The target is a [ribosomal protein bS18]-alanine N-acetyltransferase from Thomasclavelia, or possibly one domain of it.

Target sequence: MLIRKMNYLDVDTIVEIEKELFTSPWSRDDLYYEVEKNAFSTILILENDDEIVGYIGMWLLGDQTQITTIGIRKMYQGKGYGKLLMDKCEEITKMQEYPNINLEVRVSNEKAINLYKKCGFKIVATRKNYYQDNHEDAYLMIKEMEGK

Starting design, a 93-residue minibinder: HDLGNLSKKDWRRIRKVQKEMGFNNERVLKVLLEVMAQFYVTDFSDRAMDRAIIEVLKVTLKELKKRGFSKKEIRRGILFGYQVLKAILYGLD

Predicted complex (target, then binder):
């Protein structure tokens, strides 16, 4: 298993995984923007023998990490790979000396919410009618980093 | 949305973010507002709003560095700008 940064050659593969996992997947243009145009963005790839297993996207926003997406291919779900990517995001947040990691998640996304709770995230607010495609609420979830 | 012509609601959202973050750096706020004034947002899909936020923050970061703000001021300023833009574009109260 290898964790590496996404590059533009990964875009088409990540698009296919997005379509597998989400009803409103990121487009090719969205992913290209994140990789090539968004200076605050990092997307990490979890790879096994040149096969992409999953990915995590994040923004490093000065004093906060914001998780933007996480995806594990269906055939690899339930094997702890989501937590592995979340742990790497936490490691990066610690290296930046940021005090917390934040995210928004659809209230219907029970799998992601359960993963985040297991990683120590807590729901701190509900953002009503947050998602423009279906007016679904989002939970705002935060993990405070412990500093010593 | 013309980010150079902020409503009373928009200003209330800015003041709320200032209070929540304990953000008192008026020089950084002025830079953020100057940069925001260069932008006019017409696409309110989630991806388009997020992209607009990032583009304002990229220009803000460059401007804060150019004007010699400290590393700490820049870090706080970028997060503050993110929270402000999120609140204004997503209509958060």
């Amino acid at each position: 298993m290898l964790i590496r940064k996404m590059n533009y050659l990964d875009v088409d593969t990540i698009v296919e995984i997005e379509k597998e996992l989400f009803t409103s997947p990121w487009s090719r243009d969205d992913l290209y923007y994140e990789v090539e145009k968004n200076a605050f963005s990092t997307i990490l790839i979890l790879e096994n023998d040149d096969e992409i297993v999953g990915y995590i996207g994040m923004w490093l926003l000065g004093d906060q990490t914001q998780i933007t997406t996480i995806g594990i291919r269906k055939m690899y779900q339930g094997k702890g790979y989501g937590k592995l990517l979340m742990d790497k995001c936490e490691e990066i947040t610690k290296m930046q000396e940021y005090p917390n990691i934040n995210l928004e998640v659809r209230v219907s996304n029970e799998k992601a919410i359960n993963l985040y709770k297991k990683c120590g995230f807590k729901i701190v607010a509900t953002r009503k009618n947050y998602y423009q495609d279906n007016h679904e609420d989002a939970y705002l979830m935060i993990k405070e980093m412990e500093g010593k | 949305h013309d980010l150079g012509n902020l409503s009373k609601k928009d200003w209330r959202r800015i003041r709320k973010v200032q209070k929540e973050m304990g953000f008192n750096n008026e020089r950084v706020l002025k830079v953020l507002l100057e940069v925001m004034a260069q932008f006019y947002v017409t696409d309110f899909s989630d991806r388009a709003m997020d992209r607009a936020i990032i583009e304002v923050l990229k220009v803000t970061l460059k401007e804060l560095k150019k004007r010699g703000f400290s590393k700490k001021e820049i870090r706080r300023g970028i997060l503050f700008g993110y929270q402000v833009l999120k609140a204004i574009l997503y209509g958060l109260d």

The site on the target takes in helical residues D29, D30, Y33 and K37, strand residues W59, Q66, E104 and R127, and loops carrying W26, N38 to F40, L61 to Q64 and Y130 to Q132. The binder faces it with helices 3 and 4. Nothing here is measured in a lab: the structures and the effects of mutations are all computed. Each variant is made from the baseline, the best design so far, and compared with it.

## Variant 1: R75V

As a variant of the baseline, R75V is predicted to bind far more weakly. In helix 4, R75 hydrogen-bonds to the backbone of target G62 and E97, rests against G62 and Y98, and forms a salt bridge with D63. Valine is too short and nonpolar to reproduce this network, a plausible reason why the model cannot place the binder reliably.

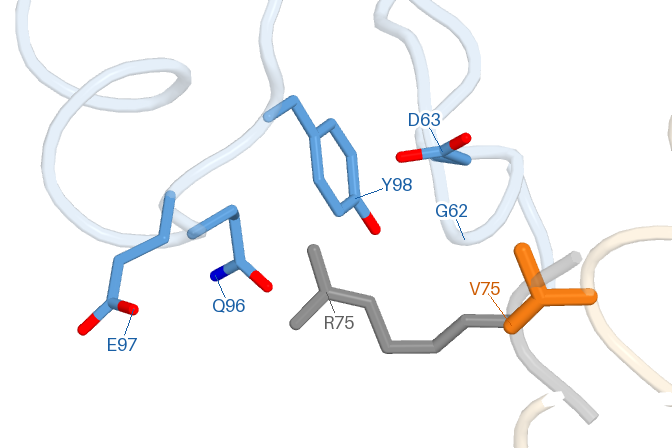
R75V near target G62, D63, E97 and Y98, with the old side chain gray, the new one orange and target residues blue. These views use one predicted model apiece and draw its polar contacts as dashes; a bond that most other predictions lack is treated as absent in the text.

## Variant 2: L79Y

The model suggests that L79Y leaves affinity about where it was. Tyrosine keeps this helix 4 position's backbone hydrogen bond with target L61 and its packing on D63 and Q64. It adds hydrogen bonds to target Q64 and N102 without evident benefit, perhaps because they only replace bonds to water. L79 stays.

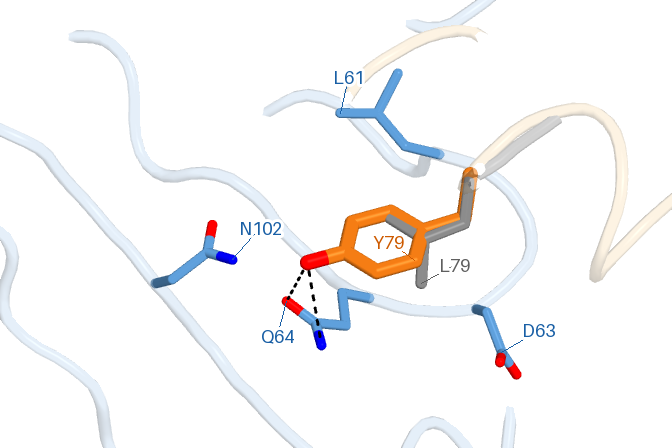
L79Y near target L61, D63, Q64 and N102.

## Variant 3: D46N

Status of D46N: predicted affinity improved over the baseline. In helix 3, D46 lies against target Y131 and Q132 and bonds to the Q132 backbone, but sits close to the like charge of D133. Asparagine keeps the contacts, drops the charge and adds a hydrogen bond to the target's Y130 backbone, while binder K86 gains packing on Y130. Relieved repulsion and the amide's ability to donate hydrogen bonds probably both help. D46N joins the baseline.

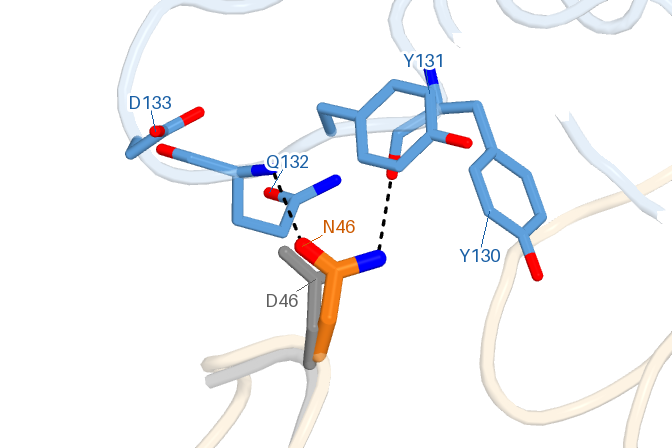
D46N near target Y130, Y131, Q132 and D133.

## Variant 4: F44H

Given F44H, the model would expect essentially unaltered binding. Either ring at this binder loop position only grazes target Q132, so there is apparently little to gain or lose. F44 stays.

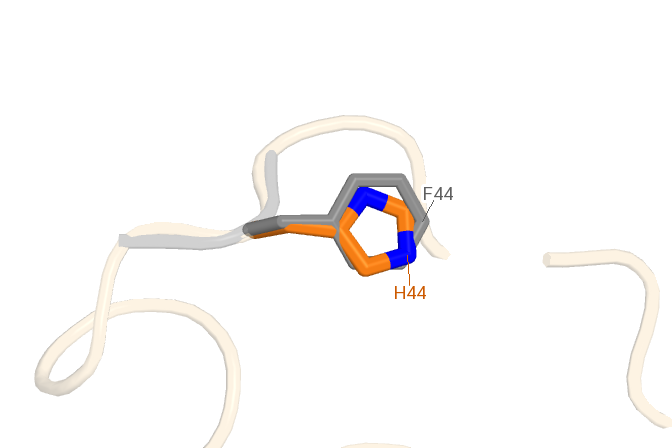
F44H, with no target residue close enough to be drawn.

## Variant 5: R75I

Relative to the baseline, R75I is a far weaker binder in the prediction. Isoleucine still touches target G62 and D63, but gives up the hydrogen bond to the first and the salt bridge to the second. Binder I78 also loses its packing on target L61, and L79 its backbone bond to that residue. As with valine, a branched hydrocarbon seems a poor match for this polar loop.

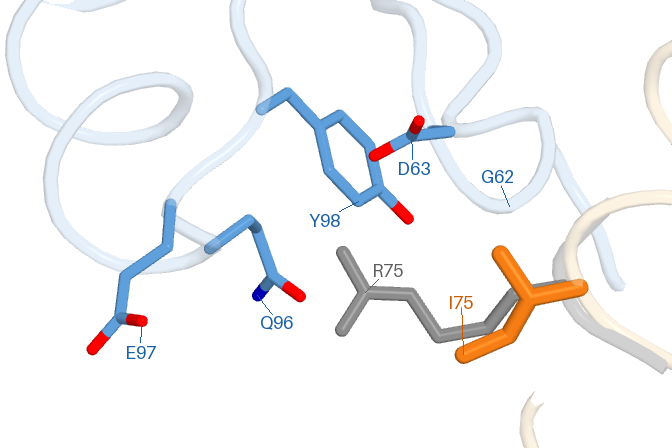
R75I near target G62, D63, E97 and Y98.

## Variant 6: R47V, K58W, Y90T

The model suggests that R47V, K58W and Y90T together leave affinity far lower than before. In the baseline, R47 pairs with target D30 and packs on W26, K58 bonds to the K37 backbone and lies on F40, and Y90 rests on Y130. The mutations remove a charge, add a bulky ring and shrink an aromatic side chain. No reliable complex emerges, and the loss cannot be assigned to any one of them.

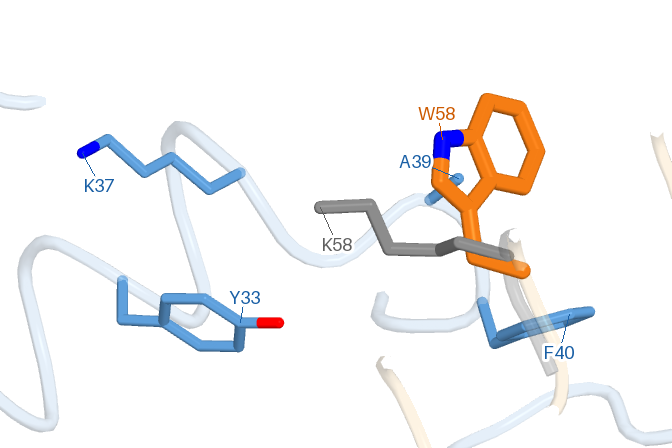
K58W near target Y33, K37, A39 and F40.

## Variant 7: Y40E, F44I, K58Q

Status of Y40E, F44I and K58Q: predicted affinity improved over the baseline. In the binder's loop, position 40 has no lasting target contact before or after, and position 44 still only brushes Q132. The visible change is in helix 3, where Q58 bonds to the backbone of target A39 instead of K37 and packs on A39 as well as F40. A neutral amide may fit this loop better than lysine, although no variant isolates its effect. All three mutations are carried forward.

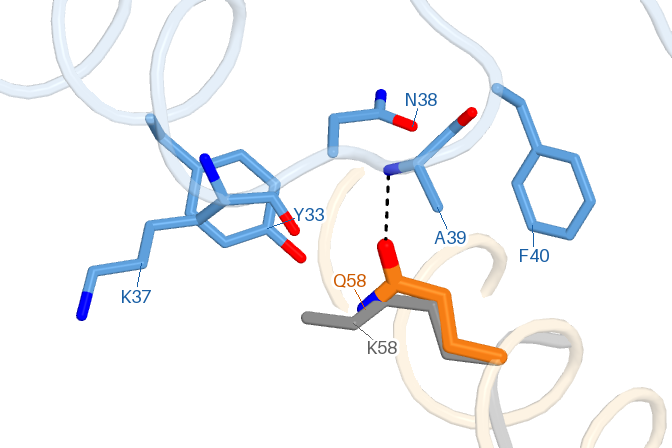
K58Q near target K37, N38, A39 and F40.

## Variant 8: I44V, R51H, L61F

Given I44V, R51H and L61F, the model would expect much the same binding. In helix 3, H51 keeps the arginine's packing on target Y33 but loses its salt bridges to D29 and D30. Binder F61 makes less contact with target F40 than leucine does, and V44 remains marginal. The two salt bridges therefore look dispensable, at least in this combination. The baseline is unchanged.

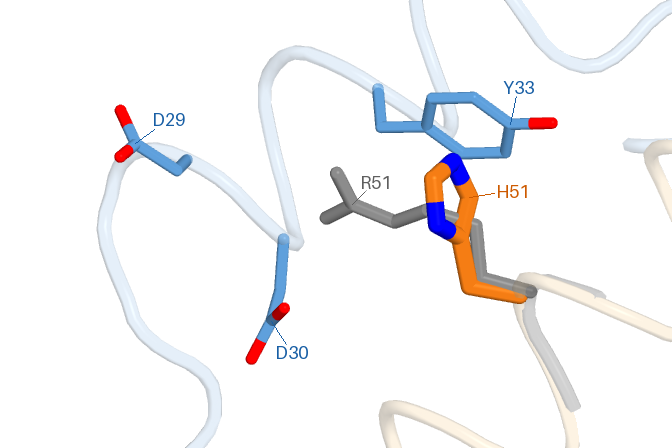
R51H near target D29, D30 and Y33.

## Variant 9: K86M

As a variant of the baseline, K86M is predicted to bind about equally well. K86, in helix 4, forms a salt bridge with target E104 and a hydrogen bond with Y130, but also lies near the positive R127. Methionine keeps only the packing on Y130. Losing attraction and repulsion together may roughly cancel out. K86 stays.

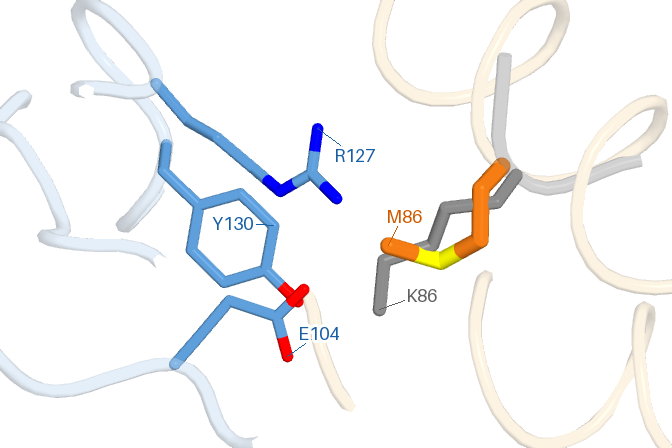
K86M near target E104, R127 and Y130.

## Variant 10: N46D, R47I, L57Y

The model suggests that N46D, R47I and L57Y leave affinity far lower than before. These helix 3 mutations restore the less favored aspartate, remove the arginine that pairs with target D30, and enlarge a leucine that sits on target F40. The model finds no dependable arrangement of the complex. Both variants lacking R47 share this result, which hints at its importance, but each carries other mutations.

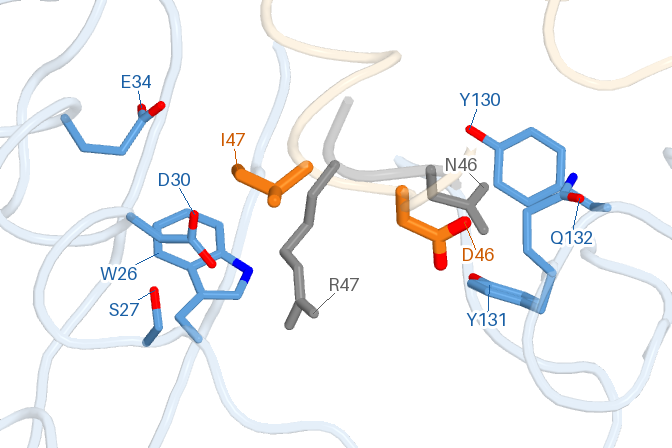
N46D and R47I near target W26, D30, Y130, Y131 and Q132.

## Variant 11: R51A, Q58E, R76Y

Status of R51A, Q58E and R76Y: predicted affinity diminished versus the baseline. A51 makes no sustained target contact, and binder I54 and E55 also lose their hold on target Y33. E58 preserves the glutamine's contacts, while Y76 in helix 4 packs more closely on target D63 than arginine does. Since H51 retains Y33 packing and is tolerated, the uncovering of that ring is a plausible cause, though the shift toward negative charge may contribute.

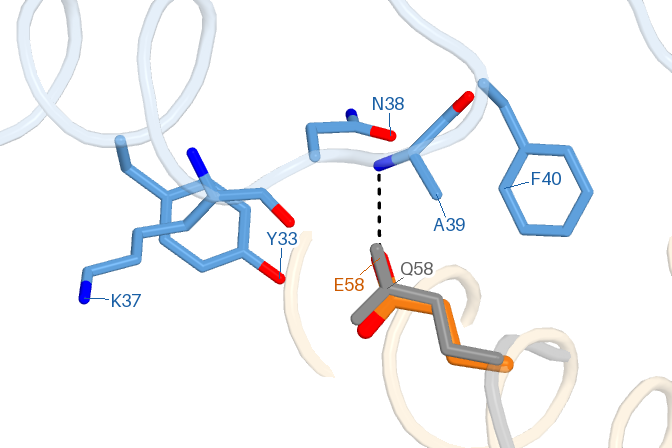
Q58E near target Y33, K37, A39 and F40.

## Variant 12: R51L, R75K, I78A

Given R51L, R75K and I78A, the model would expect greatly diminished binding. L51 keeps the Y33 contact without the salt bridges. In the current baseline R75 only packs on target G62, and lysine adds contacts with D63 and Y98, including a salt bridge to D63. However, A78 gives up isoleucine's packing on target F40 and L61, and binder Q58 loses its packing on A39. The hydrophobic gap at position 78 is a reasonable suspect, but lysine may also be an inadequate substitute for arginine.

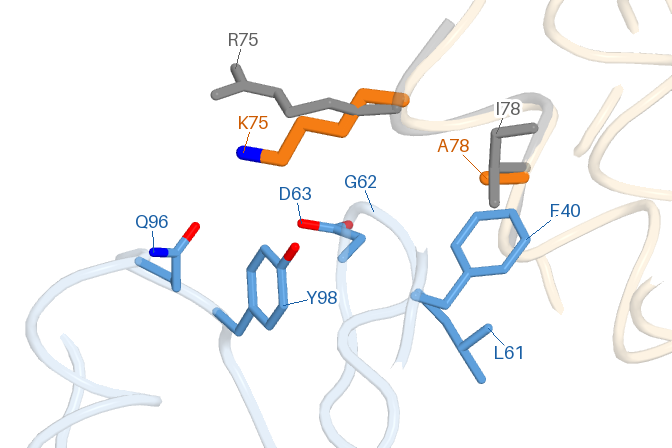
R75K and I78A near target F40, L61, G62, D63 and Y98.

## Variant 13: I54E, L57V, Y82W

Compared with the baseline, the combination of I54E, L57V and Y82W is predicted to bind far more weakly. I54 in helix 3 nestles among target Y33, N38, F40 and W59, whereas glutamate touches only N38. V57 still meets target F40. In helix 4, W82 stays on target W59 and L61 but loses tyrosine's packing and hydrogen bond with Q66. Binder I78 picks up target G62, while E55 parts from Y33 and Q58 loses its bond to A39. A charge in this aromatic pocket is probably costly, though its share is not isolated.

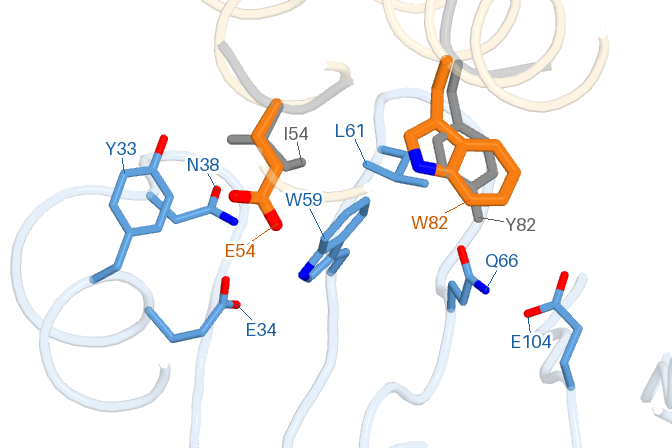
I54E and Y82W near target Y33, N38, W59, L61 and Q66.

## Variant 14: H1M

The model suggests that H1M leaves affinity roughly where it was. Neither side chain at the binder's N-terminus engages the target consistently, and H1 stays.

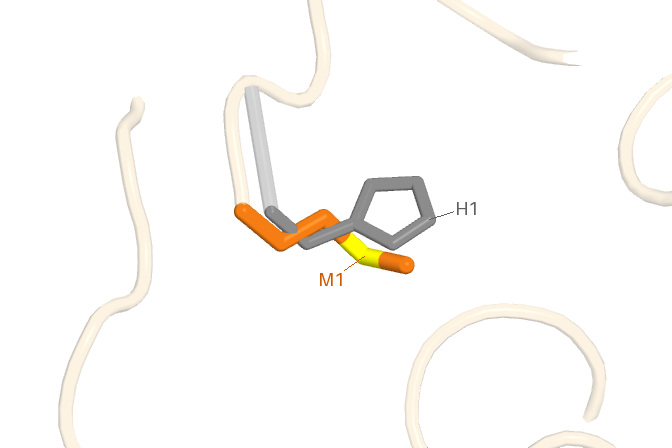
H1M, with no target residue near enough to be drawn.

## Variant 15: I44A

Status of I44A: predicted affinity retained from the baseline. Alanine skims target Q132 just as the larger residues do, suggesting that size hardly matters at this binder position. I44 stays.

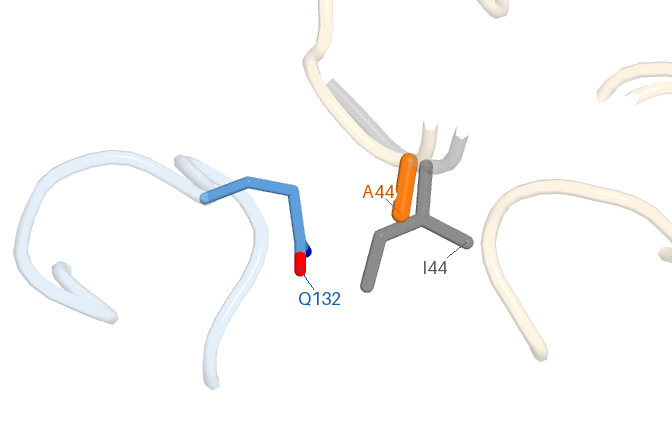
I44A near target Q132.

## Variant 16: R51E, Y90F, L92A

Given R51E, Y90F and L92A, the model would expect diminished binding. E51 still packs on target Y33 but now brings a like charge close to D30. F90 keeps the contact with target Y130, while A92, in the binder's terminal loop, no longer reaches R127. Binder R47 gains a bond to the target's D30 backbone and packing on E34, and K86 no longer crowds R127, yet these do not compensate. Repulsion at position 51, lost packing at 92, or both could explain the decline.

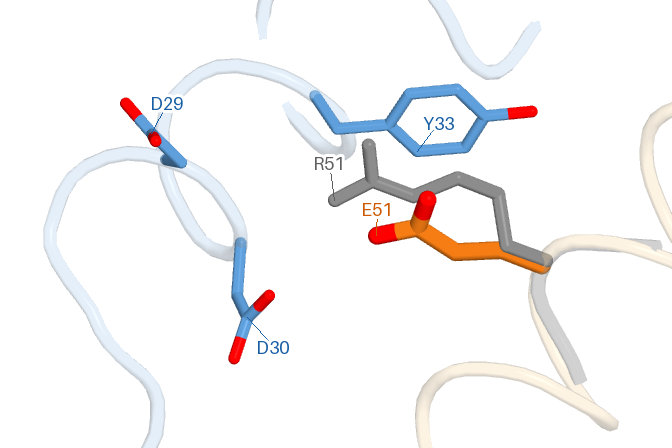
R51E near target D29, D30 and Y33.

## Variant 17: I54F, E55M, R75I

As a variant of the baseline, I54F with E55M and R75I is predicted to be a far weaker binder. F54 trades target Y33 for L61, and M55 lies on Y33 without glutamate's hydrogen bond. I75 touches target G62, as arginine does. Nearby, binder R51 swaps its D29 salt bridge for a backbone bond, Q58 gains a bond to Y33 but loses packing on A39, and I78 leaves target L61. R75I alone causes a large predicted loss in an earlier baseline, so the other two mutations cannot be judged separately.

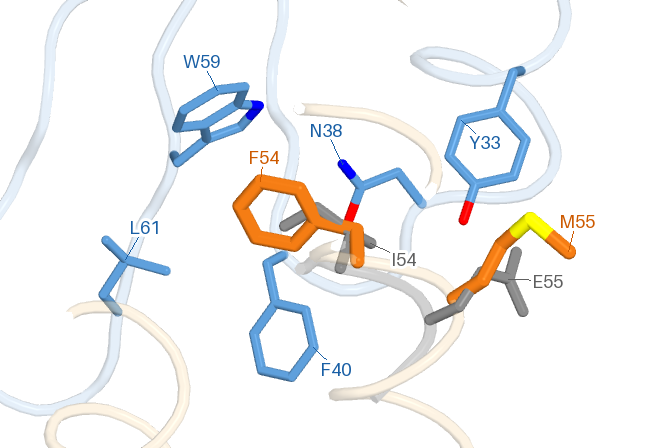
I54F and E55M near target Y33, N38, F40, W59 and L61.

## The resulting design

The best design is variant 7, carrying Y40E, F44I, D46N and K58Q. It is predicted to bind far better than the start, with a confidently modelled interface.

Final sequence: HDLGNLSKKDWRRIRKVQKEMGFNNERVLKVLLEVMAQFEVTDISNRAMDRAIIEVLQVTLKELKKRGFSKKEIRRGILFGYQVLKAILYGLD

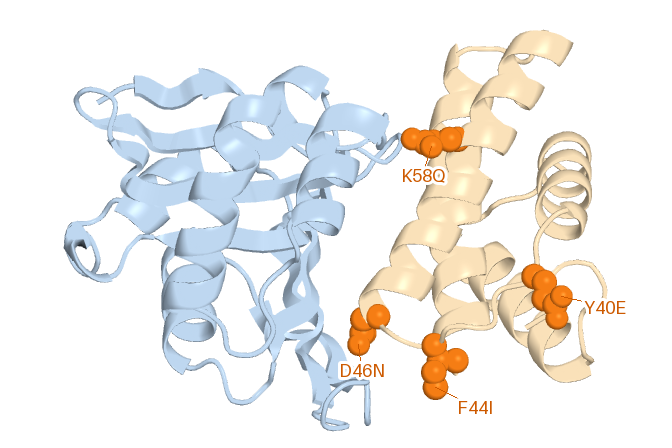
The whole final complex, with the target pale blue, the binder pale orange and the side chains that differ from the start as orange spheres.

## What the target wants

The predictions favor a hydrophobic center, with binder I54, L57, I78 and Y82 covering target Y33, F40, W59 and L61, and Y82 also bonding to Q66. Variants that put a charge at 54 or shrink 78 fare poorly, although both carry other mutations.

Around that center, the clearest preferences are for a neutral amide at binder position 46, beside the target's Y130 to D133 loop, and arginine at 75, beside G62 and D63. Branched hydrophobic residues at 75 are strongly disfavored, even though the arginine's final contacts are too sparse to explain why. With less certainty, the predictions favor glutamine at 58 against the target's A39 backbone, arginine at 47 opposite D30, and a non-acidic residue at 51 large enough to reach Y33.

Binder positions 1 and 44 accept the substitutions tried, as do 79 and 86, where adding or removing polar contacts barely changes predicted binding. The model gives most reason to avoid acids facing the target's acidic residues, gaps in the central packing and the loss of R75.